# A minibinder for the helical surface of ESAT-6

The binder covers a long, mostly helical surface of ESAT-6, a type VII secretion system (Wss) protein from Actinokineospora. Leucine, isoleucine, valine and alanine make up much of this surface, interspersed with glutamines and charged residues.

Target sequence: MSIQDQAQQLAGLADRLPTGGIQQLNNELQQIGQQVSSLLGQTQSANAVHSILSQAQNVANDLGQLLEQARTEITNAAHHHLSAG

The starting design is a 94-residue minibinder with four helices: SSFDFERAFEEFKRAVSEAGPEAIEAFVRAIESSGFEERLRSILRQLERILERVEKVPLDPELLERLIEFLEFLIKIVKFLLEKFEEAKKKAKQ

A model of the two together, with the target as the first chain:
């Protein structure tokens, strides 16, 4: 496999990382939080749900940042292969 | 609700499957630095703990199902990436 073929395959992997999907899912978590507030108000049950939603959003953000960093590293590796070639 | 979790994950899996072993090794090396595997394992533990808490909360069944689907999708992504790290490490020892 040539250096150029490896760079193309690396670029393809970077483009397929599901980073956009995680952002969409975070938007859905915010919508769930609004529905919980509308249905349950300020009860202890609502507060427990909001705590769980906040933790899920934080973890999703951490994963999204990690995947974006991975996409950048893969893109840089693909660029270095093309430049080196 | 417009996002198709299963399709997005299947497309990612297909791209990895089509890449071949040299590209997988380069993928793992590109994301190996700065403790990516350790961060993925920490994220997995947090997701599993959140899922256990969700099962104990009195929430509308429709909202609960969506939250569980979200958490399970993230877990699938993390587990798949960890699997590729383990595979790459086994090949490096051979």
């Amino acid at each position: 496999m040539s250096i150029q073929d490896q760079a193309q395959q690396l670029a393809g992997l970077a483009d397929r990382l599901p980073t956009g999907g995680i952002q969409q899912l975070n938007n859905e978590l915010q919508q769930i939080g609004q529905q919980v507030s509308s249905l349950l108000g300020q009860t202890q049950s609502a507060n427990a749900v909001h705590s769980i939603l906040s933790q899920a959003q934080n973890v999703a953000n951490d994963l999204g940042q990690l995947l974006e960093q991975a996409r950048t590293e893969i893109t840089n590796a693909a660029h270095h292969h093309l430049s080196a070639g | 609700s417009s996002f198709d979790f299963e399709r997005a994950f299947e497309e990612f899996k297909r791209a990895v499957s089509e890449a071949g072993p040299e590209a997988i090794e380069a993928f793992v090396r590109a994301i190996e630095s700065s403790g990516f595997e350790e961060r993925l394992r920490s994220i997995l533990r947090q997701l599993e703990r959140i899922l256990e808490r969700v099962e104990k909360v009195p929430l509308d069944p429709e909202l609960l199902e969506r939250l569980i689907e979200f958490l399970e999708f993230l877990i699938k992504i993390v587990k798949f990436l960890l699997e590729k790290f383990e595979e790459a490490k086994k090949k490096a020892k051979q």

All structures here are computational predictions, and each outcome is calculated from the modelled interface rather than measured. Each design is compared with the parent sequence, the best one up to that point. Mutations are always in the binder, and target residues are identified as such.

## Helix 3 and its neighbors

Design 1 changes Leu47 to Met and Phe70 to His. In the parent sequence, Leu47 rests against target Val59, and Phe70 against target Leu25 and Leu29. Predicted binding is weaker, and the pair is dropped. Met47 keeps its partner, while His70 gives up target Leu29 and hydrogen bonds to target Glu28. The nonpolar fit may suffer, but the effects of the two mutations cannot be separated.

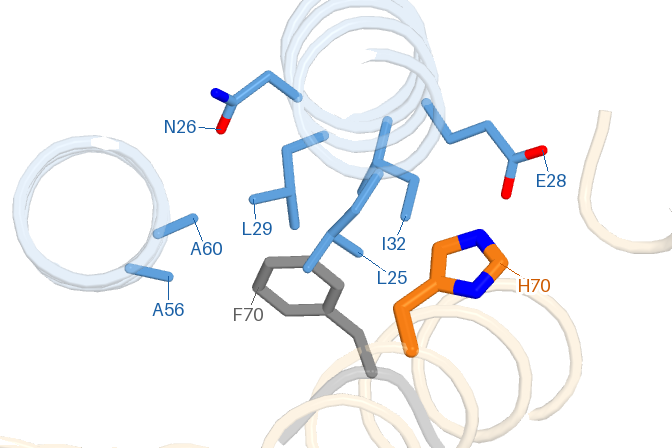
Phe70 to His near target Leu25, Glu28 and Leu29, with the old side chain gray, the new one orange and target residues blue. Only one of the repeated predictions is pictured each time, with dashes for its possible hydrogen bonds; only those that persist from model to model count as bonds in the text.

Design 2 combines Phe3 to Tyr, Glu22 to Met, Phe36 to Trp and Ile50 to Arg. Phe3 contacts target Gly21 and Gln24, Glu22 grazes target Gln6, Phe36 covers target Leu66 and Ala70, and Ile50 meets target Gln55 and Val59. The combination is computed to be unfavorable and is set aside. Tyr3 adds a backbone hydrogen bond with target Glu28, Met22 settles against target Gln6, and Trp36 bonds to target Gln69. However, Trp36 leaves target Ala70 and Arg50 leaves target Val59, so lost hydrophobic contact may outweigh the gains.

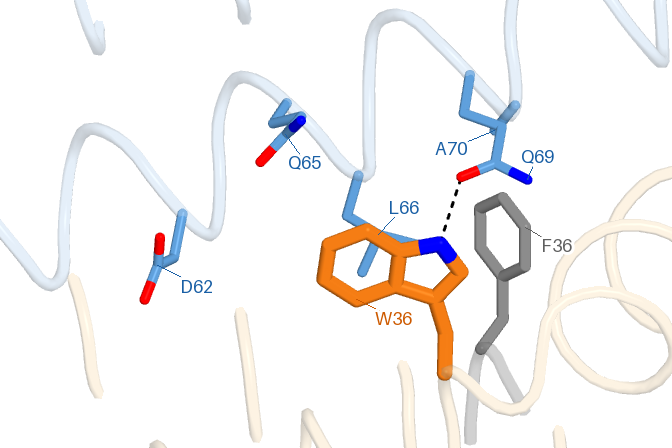
Phe36 to Trp beside target Gln65, Leu66, Gln69 and Ala70.

Design 3 changes only Ile50 to Leu, over target Gln55 and Val59. Predicted binding is essentially unchanged, and Ile50 stays. Leucine touches target Gln55 and Ala56, apparently trading one small nonpolar partner for another.

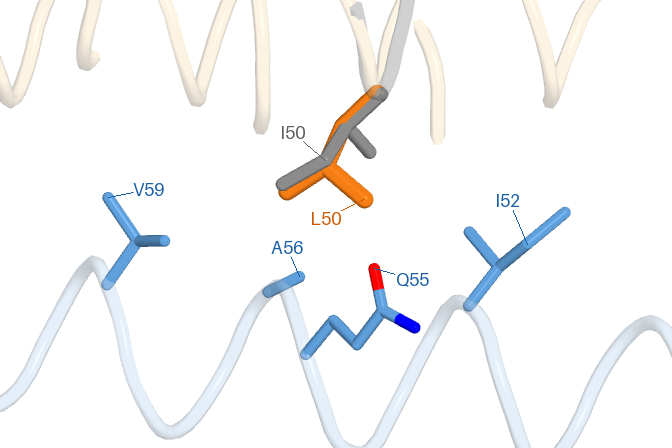
Ile50 to Leu among target Ile52, Gln55, Ala56 and Val59.

## Helices 1 and 4 and the hydrophobic center

Design 4 carries Phe5 to Tyr, Pro58 to Phe, Leu63 to Val and Phe73 to Met. Both original phenylalanines touch target Leu25, Pro58 brushes target Ser45, and Leu63 lies against target Ile32 and Gln35. The predicted effect is negative, so none is kept. Tyr5 hydrogen bonds to the backbone of target Gly21 and Ile22, and Met73 retains target Leu25. Phe58 finds no lasting partner, and Val63 no longer reaches target Ile32. Thinner coverage by helix 4 is one possible cause.

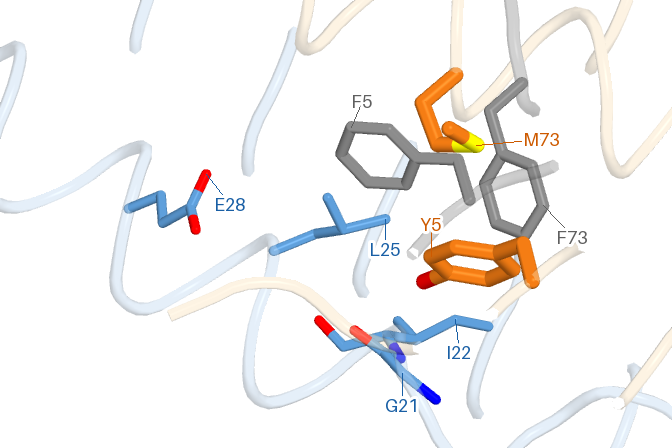
Phe5 to Tyr and Phe73 to Met around target Gly21, Ile22, Leu25 and Glu28.

Design 5 changes Ala15 to Ile, where helix 1 meets target Arg16. Predicted binding is far weaker, and the alanine stays. The binder cannot be placed reliably on the target, so its new contacts are unknown. A bulky, branched side chain may not fit where a methyl group does.

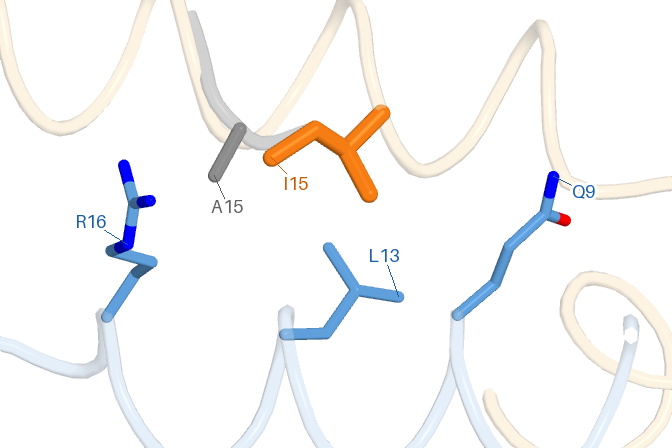
Ala15 to Ile, overlaid on the parent's pose, with target Gln9, Leu13 and Arg16.

Design 6 changes Leu40 to Phe, a helix 3 position that contacts target Leu66. The mutation is computed to be strongly unfavorable and is discarded. No dependable bound arrangement emerges, leaving crowding by the rigid ring as a plausible but unconfirmed explanation.

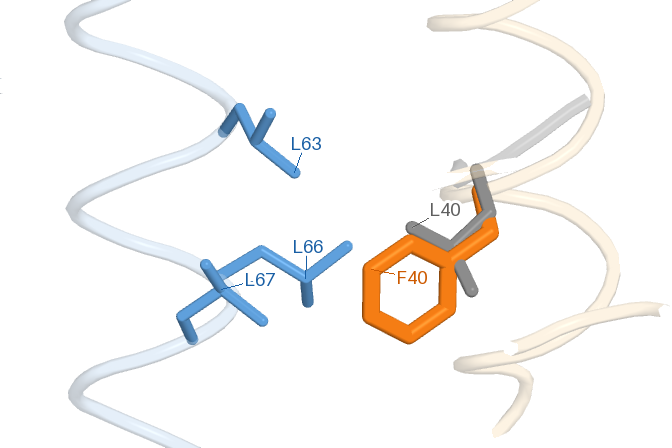
Leu40 to Phe with target Leu63, Leu66 and Leu67.

Design 7 shortens Val78 to Ala, where helix 4 touches target Leu63. The predicted effect is neutral, and the parent sequence stands. Ala78 has no persistent contact with the target, which suggests that the valine's contact contributes little.

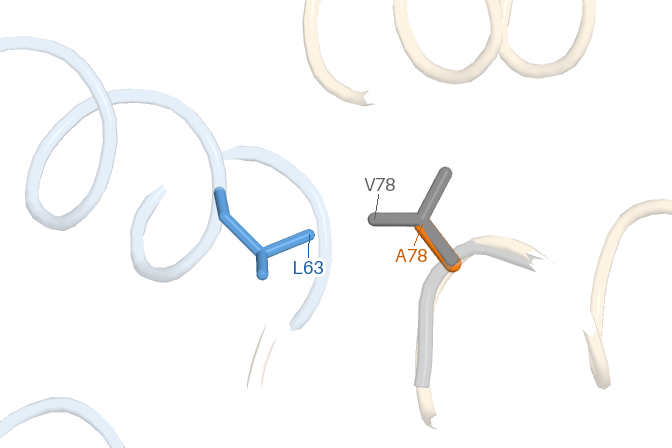
Val78 to Ala opposite target Leu63.

Design 8 pairs Phe5 to Glu with Phe70 to His. Both rings lie against target Leu25, and Phe70 also meets target Leu29. Predicted binding is much stronger, and this becomes the parent sequence. Glu5 only skims target Gly21 and Gln24. His70 keeps both leucine contacts and hydrogen bonds to target Glu28, while binder Arg66 gains a bond to target Gln35. Histidine plausibly suits this boundary because its ring can both cover nonpolar surface and bond to an acid. Yet design 1 also contains His70, so its companion mutation matters and neither change earns sole credit.

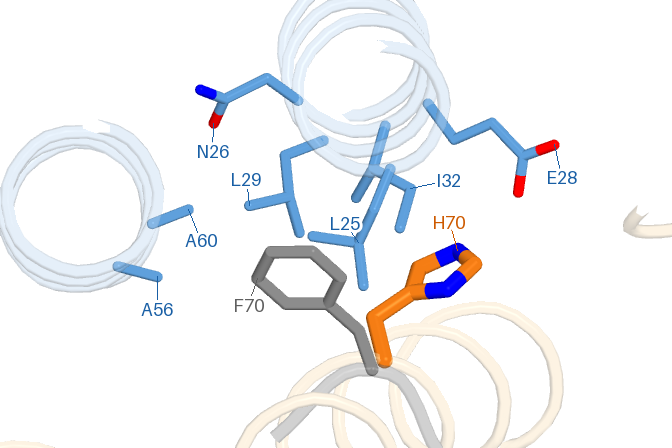
Phe70 to His with target Leu25, Glu28, Leu29 and Ile32.

## Helix 2 and the polar margins

Design 9 changes Ala26 to Glu, on helix 2 against target Leu10. The predicted effect is positive, and Glu26 is carried forward. It retains the leucine contact, and elsewhere binder Glu11 forms a salt bridge with target Arg16. Glutamate may offer its methylene groups to the leucine while its charge stays solvated, though the contacts do not clearly explain the gain.

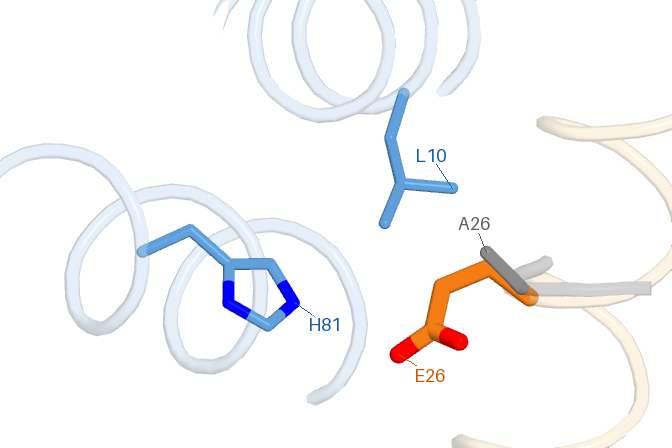
Ala26 to Glu near target Leu10 and His81.

Design 10 changes Phe3 to Asn and Leu63 to Val. Phe3 now only grazes target Gln24 and Glu28, while Leu63 rests on target Gln35. Together they weaken predicted binding and are dropped. Asn3 has no stable partner, Val63 scarcely reaches the target, and the salt bridges from binder Glu11 and Glu18 to target Arg16 disappear. As in design 4, valine may be too short, although it is not tested alone.

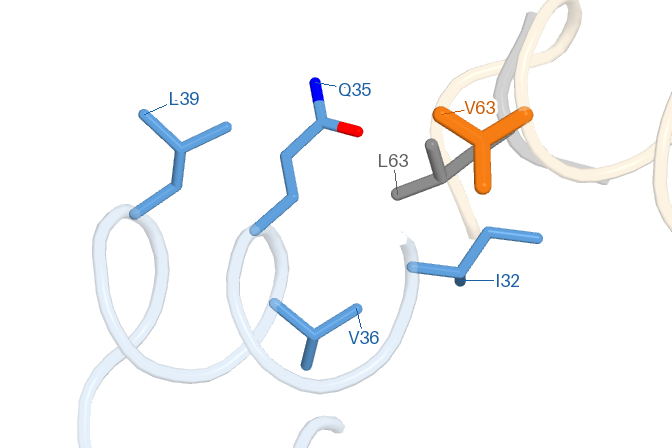
Leu63 to Val facing target Ile32, Gln35, Val36 and Leu39.

Design 11 changes Phe36 to Tyr, over target Leu66 and Ala70. This is computed to be unfavorable, so Phe36 remains. Tyrosine keeps both contacts and adds hydrogen bonds to the backbone of target Gln69 and Ala70. Those bonds may not repay the cost of fitting and desolvating a hydroxyl against a helix whose backbone is already hydrogen bonded.

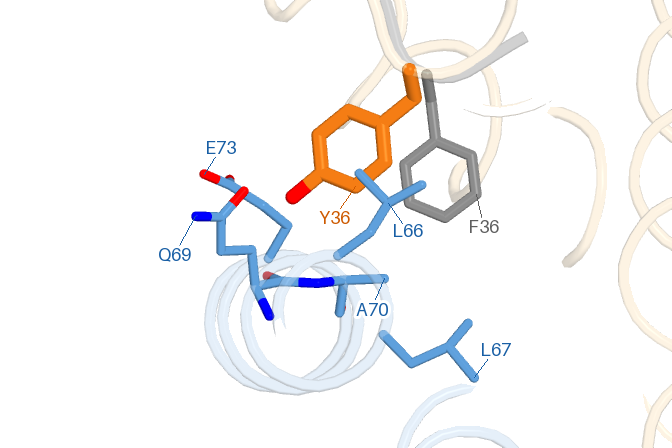
Phe36 to Tyr beside target Leu66, Gln69, Ala70 and Glu73.

Design 12 combines Arg39 to Tyr with Leu63 to Ala. Arg39 lies along target Leu66 and hydrogen bonds to target Gln69, and Leu63 contacts target Gln35. The predicted effect is strongly negative, and neither is kept. Tyr39 retains the leucine contact without the bond, Ala63 merely brushes target Ile32, and the salt bridges to target Arg16 are lost. Shortening position 63 is again a suspect, though the tyrosine may contribute.

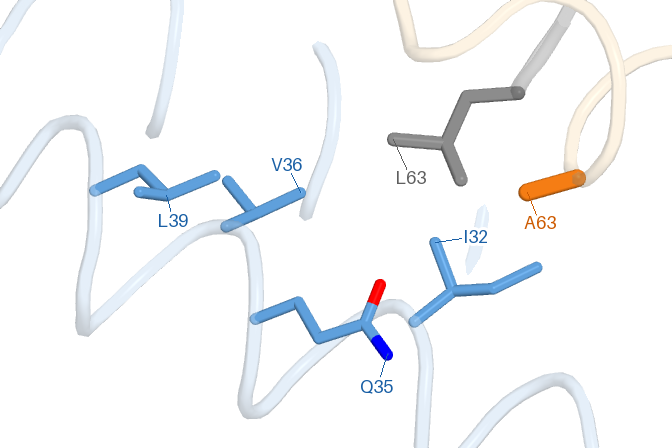
Leu63 to Ala facing target Ile32, Gln35, Val36 and Leu39.

Design 13 changes Glu22 to Met and Arg39 to Ser, replacing residues that hydrogen bond to target Gln6 and Gln69, respectively. Predicted binding holds level, and the parent sequence is retained. Both bonds vanish, although Ser39 still touches target Leu66. Such bonds may be worth little when water can replace them, making the lost Gln69 bond an unlikely full explanation for design 12.

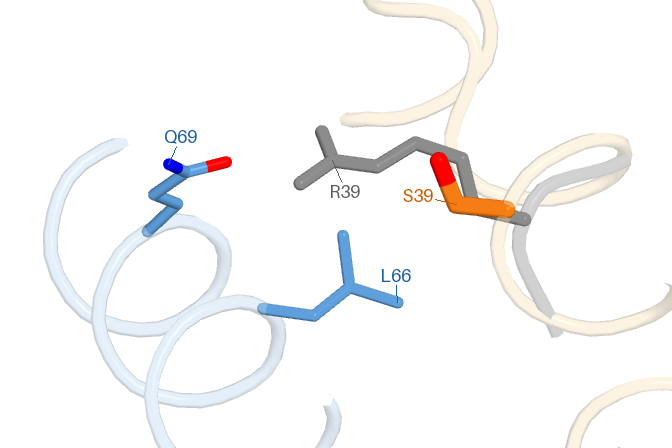
Arg39 to Ser with target Leu66 and Gln69.

## The binder's N-terminal region

Design 14 changes Phe3 to Ser and Arg14 to Glu. Both make only glancing contact, Phe3 with target Gln24 and Glu28, and Arg14 with target Arg16. The pair is computed to be neutral and is not adopted. Neither new residue engages the target steadily. Binder Glu5 gains contacts, including a bond to the backbone of target Leu25, while the salt bridges to target Arg16 break. These changes may offset each other, or each may matter little.

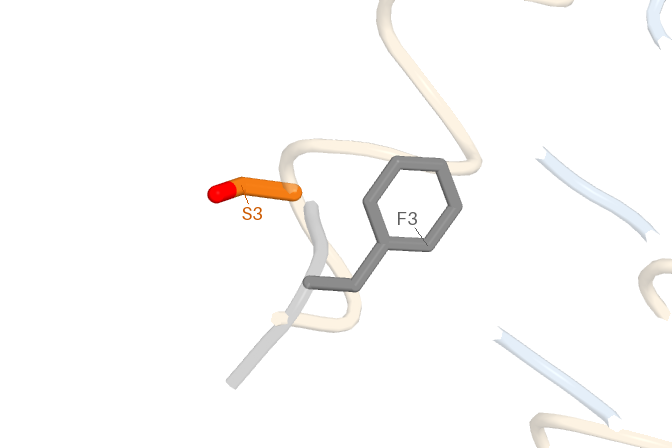
Phe3 to Ser, with the parent binder overlaid on the new pose and no target residue near enough to draw.

Design 15 lengthens Asp4 to Glu, at a loop position with no regular target partner. There is no appreciable predicted effect, and Asp4 stays. Glu4 reaches target Gln24, while binder Glu11 loses its salt bridge. A contact made by a flexible terminal segment probably adds little.

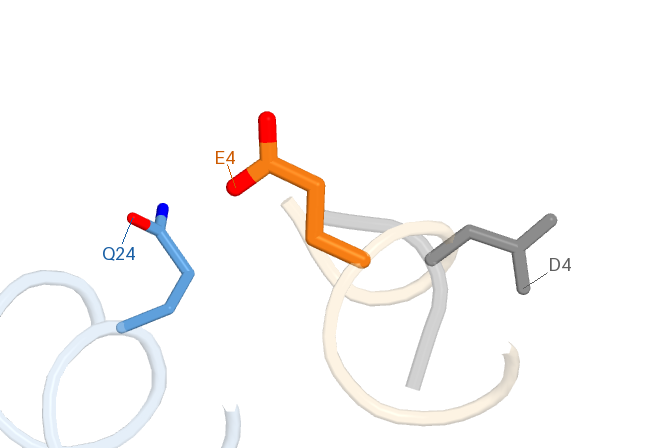
Asp4 to Glu beside target Gln24.

## The target's N-terminal and C-terminal helical faces

Design 16 pairs Val16 to Ile with Arg53 to Phe. Val16 lightly touches target Leu13, while Arg53 lies on target Ile52 and hydrogen bonds to target Gln55. Predicted binding is much weaker, and both are discarded. Ile16 makes fuller contact with the leucine, and Phe53 keeps target Ile52 but cannot form the bond. Either the loss of arginine's polar end or crowding at position 16 could be responsible.

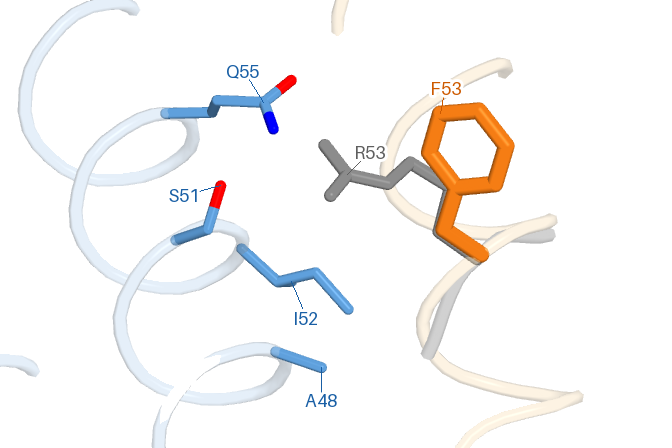
Arg53 to Phe with target Ala48, Ser51, Ile52 and Gln55.

Design 17 carries Ala8 to Glu, Gly20 to Ser, Ala30 to Ile and Phe36 to His. Ala8 and Gly20 lack consistent target contacts, Ala30 skims target Glu73 and Ala77, and Phe36 covers target Leu66 and Ala70. The set is computed to be favorable and enters the parent sequence.

Glu8 touches target Pro18 and hydrogen bonds to the backbone of target Gly20 and Gly21. Ser20 meets target Met1 and bonds to target Gln9, and Ile30 rests against target Glu73 and Ile74. His36 keeps the old ring's contacts and bonds to target Glu73. Adding polar bonds while preserving nonpolar coverage probably helps, even though the salt bridges to target Arg16 are lost, but no single mutation can be credited.

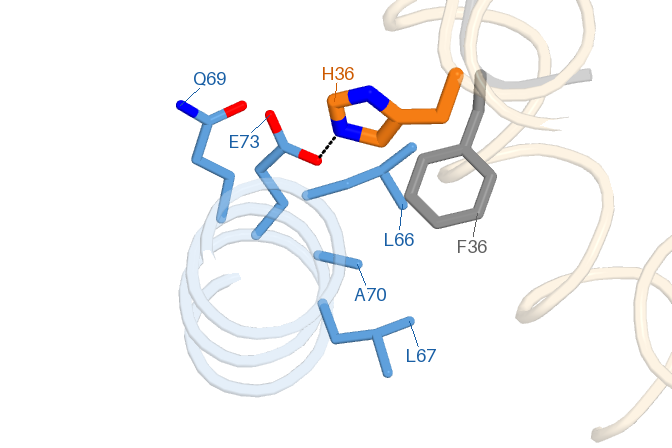
Phe36 to His beside target Leu66, Gln69, Ala70 and Glu73.

Design 18 changes Phe27 to Tyr and Leu63 to Tyr. Phe27 sits among target Leu10, Leu13, Leu17 and Ile74, and Leu63 contacts target Gln35. The predicted effect is negative, leaving the parent sequence in place. Tyr63 extends to target Leu39, but Tyr27 retains only target Ile74. A hydroxyl is probably unwelcome in that leucine cluster, although the mutation is not isolated.

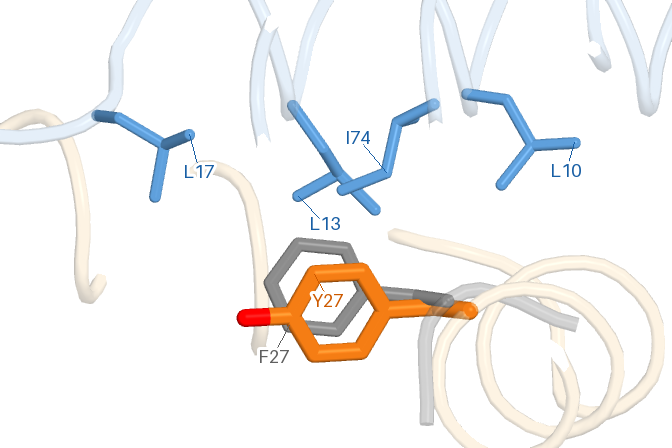
Phe27 to Tyr among target Leu10, Leu13, Leu17 and Ile74.

## The whole interface

Design 17 is the best overall, with a confidently modelled interface and much stronger predicted binding than the starting design. It carries Phe5 to Glu, Ala8 to Glu, Gly20 to Ser, Ala26 to Glu, Ala30 to Ile, Phe36 to His and Phe70 to His.

Final sequence: SSFDEEREFEEFKRAVSEASPEAIEEFVRIIESSGHEERLRSILRQLERILERVEKVPLDPELLERLIEHLEFLIKIVKFLLEKFEEAKKKAKQ

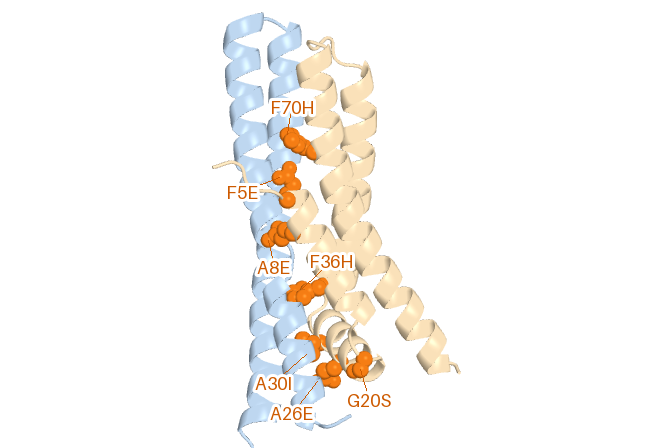
The final complex, with the target pale blue, the binder pale orange and side chains that differ from the start as orange spheres.

The predictions favor a closely fitted hydrophobic center. Binder Phe12 covers target Leu17 and Pro18, and Phe27 fills the cluster around target Leu13 and Ile74. Aliphatic residues at binder positions 40, 43, 47 and 50 follow the target helix from Leu66 to Gln55. Extra bulk is risky, since Ala15 to Ile and Leu40 to Phe each sharply weaken predicted binding on their own.

Around that center, the favored designs add polar groups while keeping nonpolar contact. Histidines at binder positions 36 and 70 cover leucines and bond to target Glu73 and Glu28, respectively. Glutamates at 5, 8 and 26, serine at 20 and isoleucine at 30 complete the set, though only Glu26 is supported by a single-mutation design.

The predictions also favor keeping binder Phe27, Arg53 and Leu63, on evidence from combined mutations, and avoiding rings larger than phenylalanine at position 36. Binder positions 3, 4, 14, 22 and 78 appear more forgiving, and salt bridges to target Arg16 seem dispensable. An extra hydrogen bond does not by itself ensure stronger predicted binding, and it looks most useful when the side chain also fits the hydrophobic surface beside it.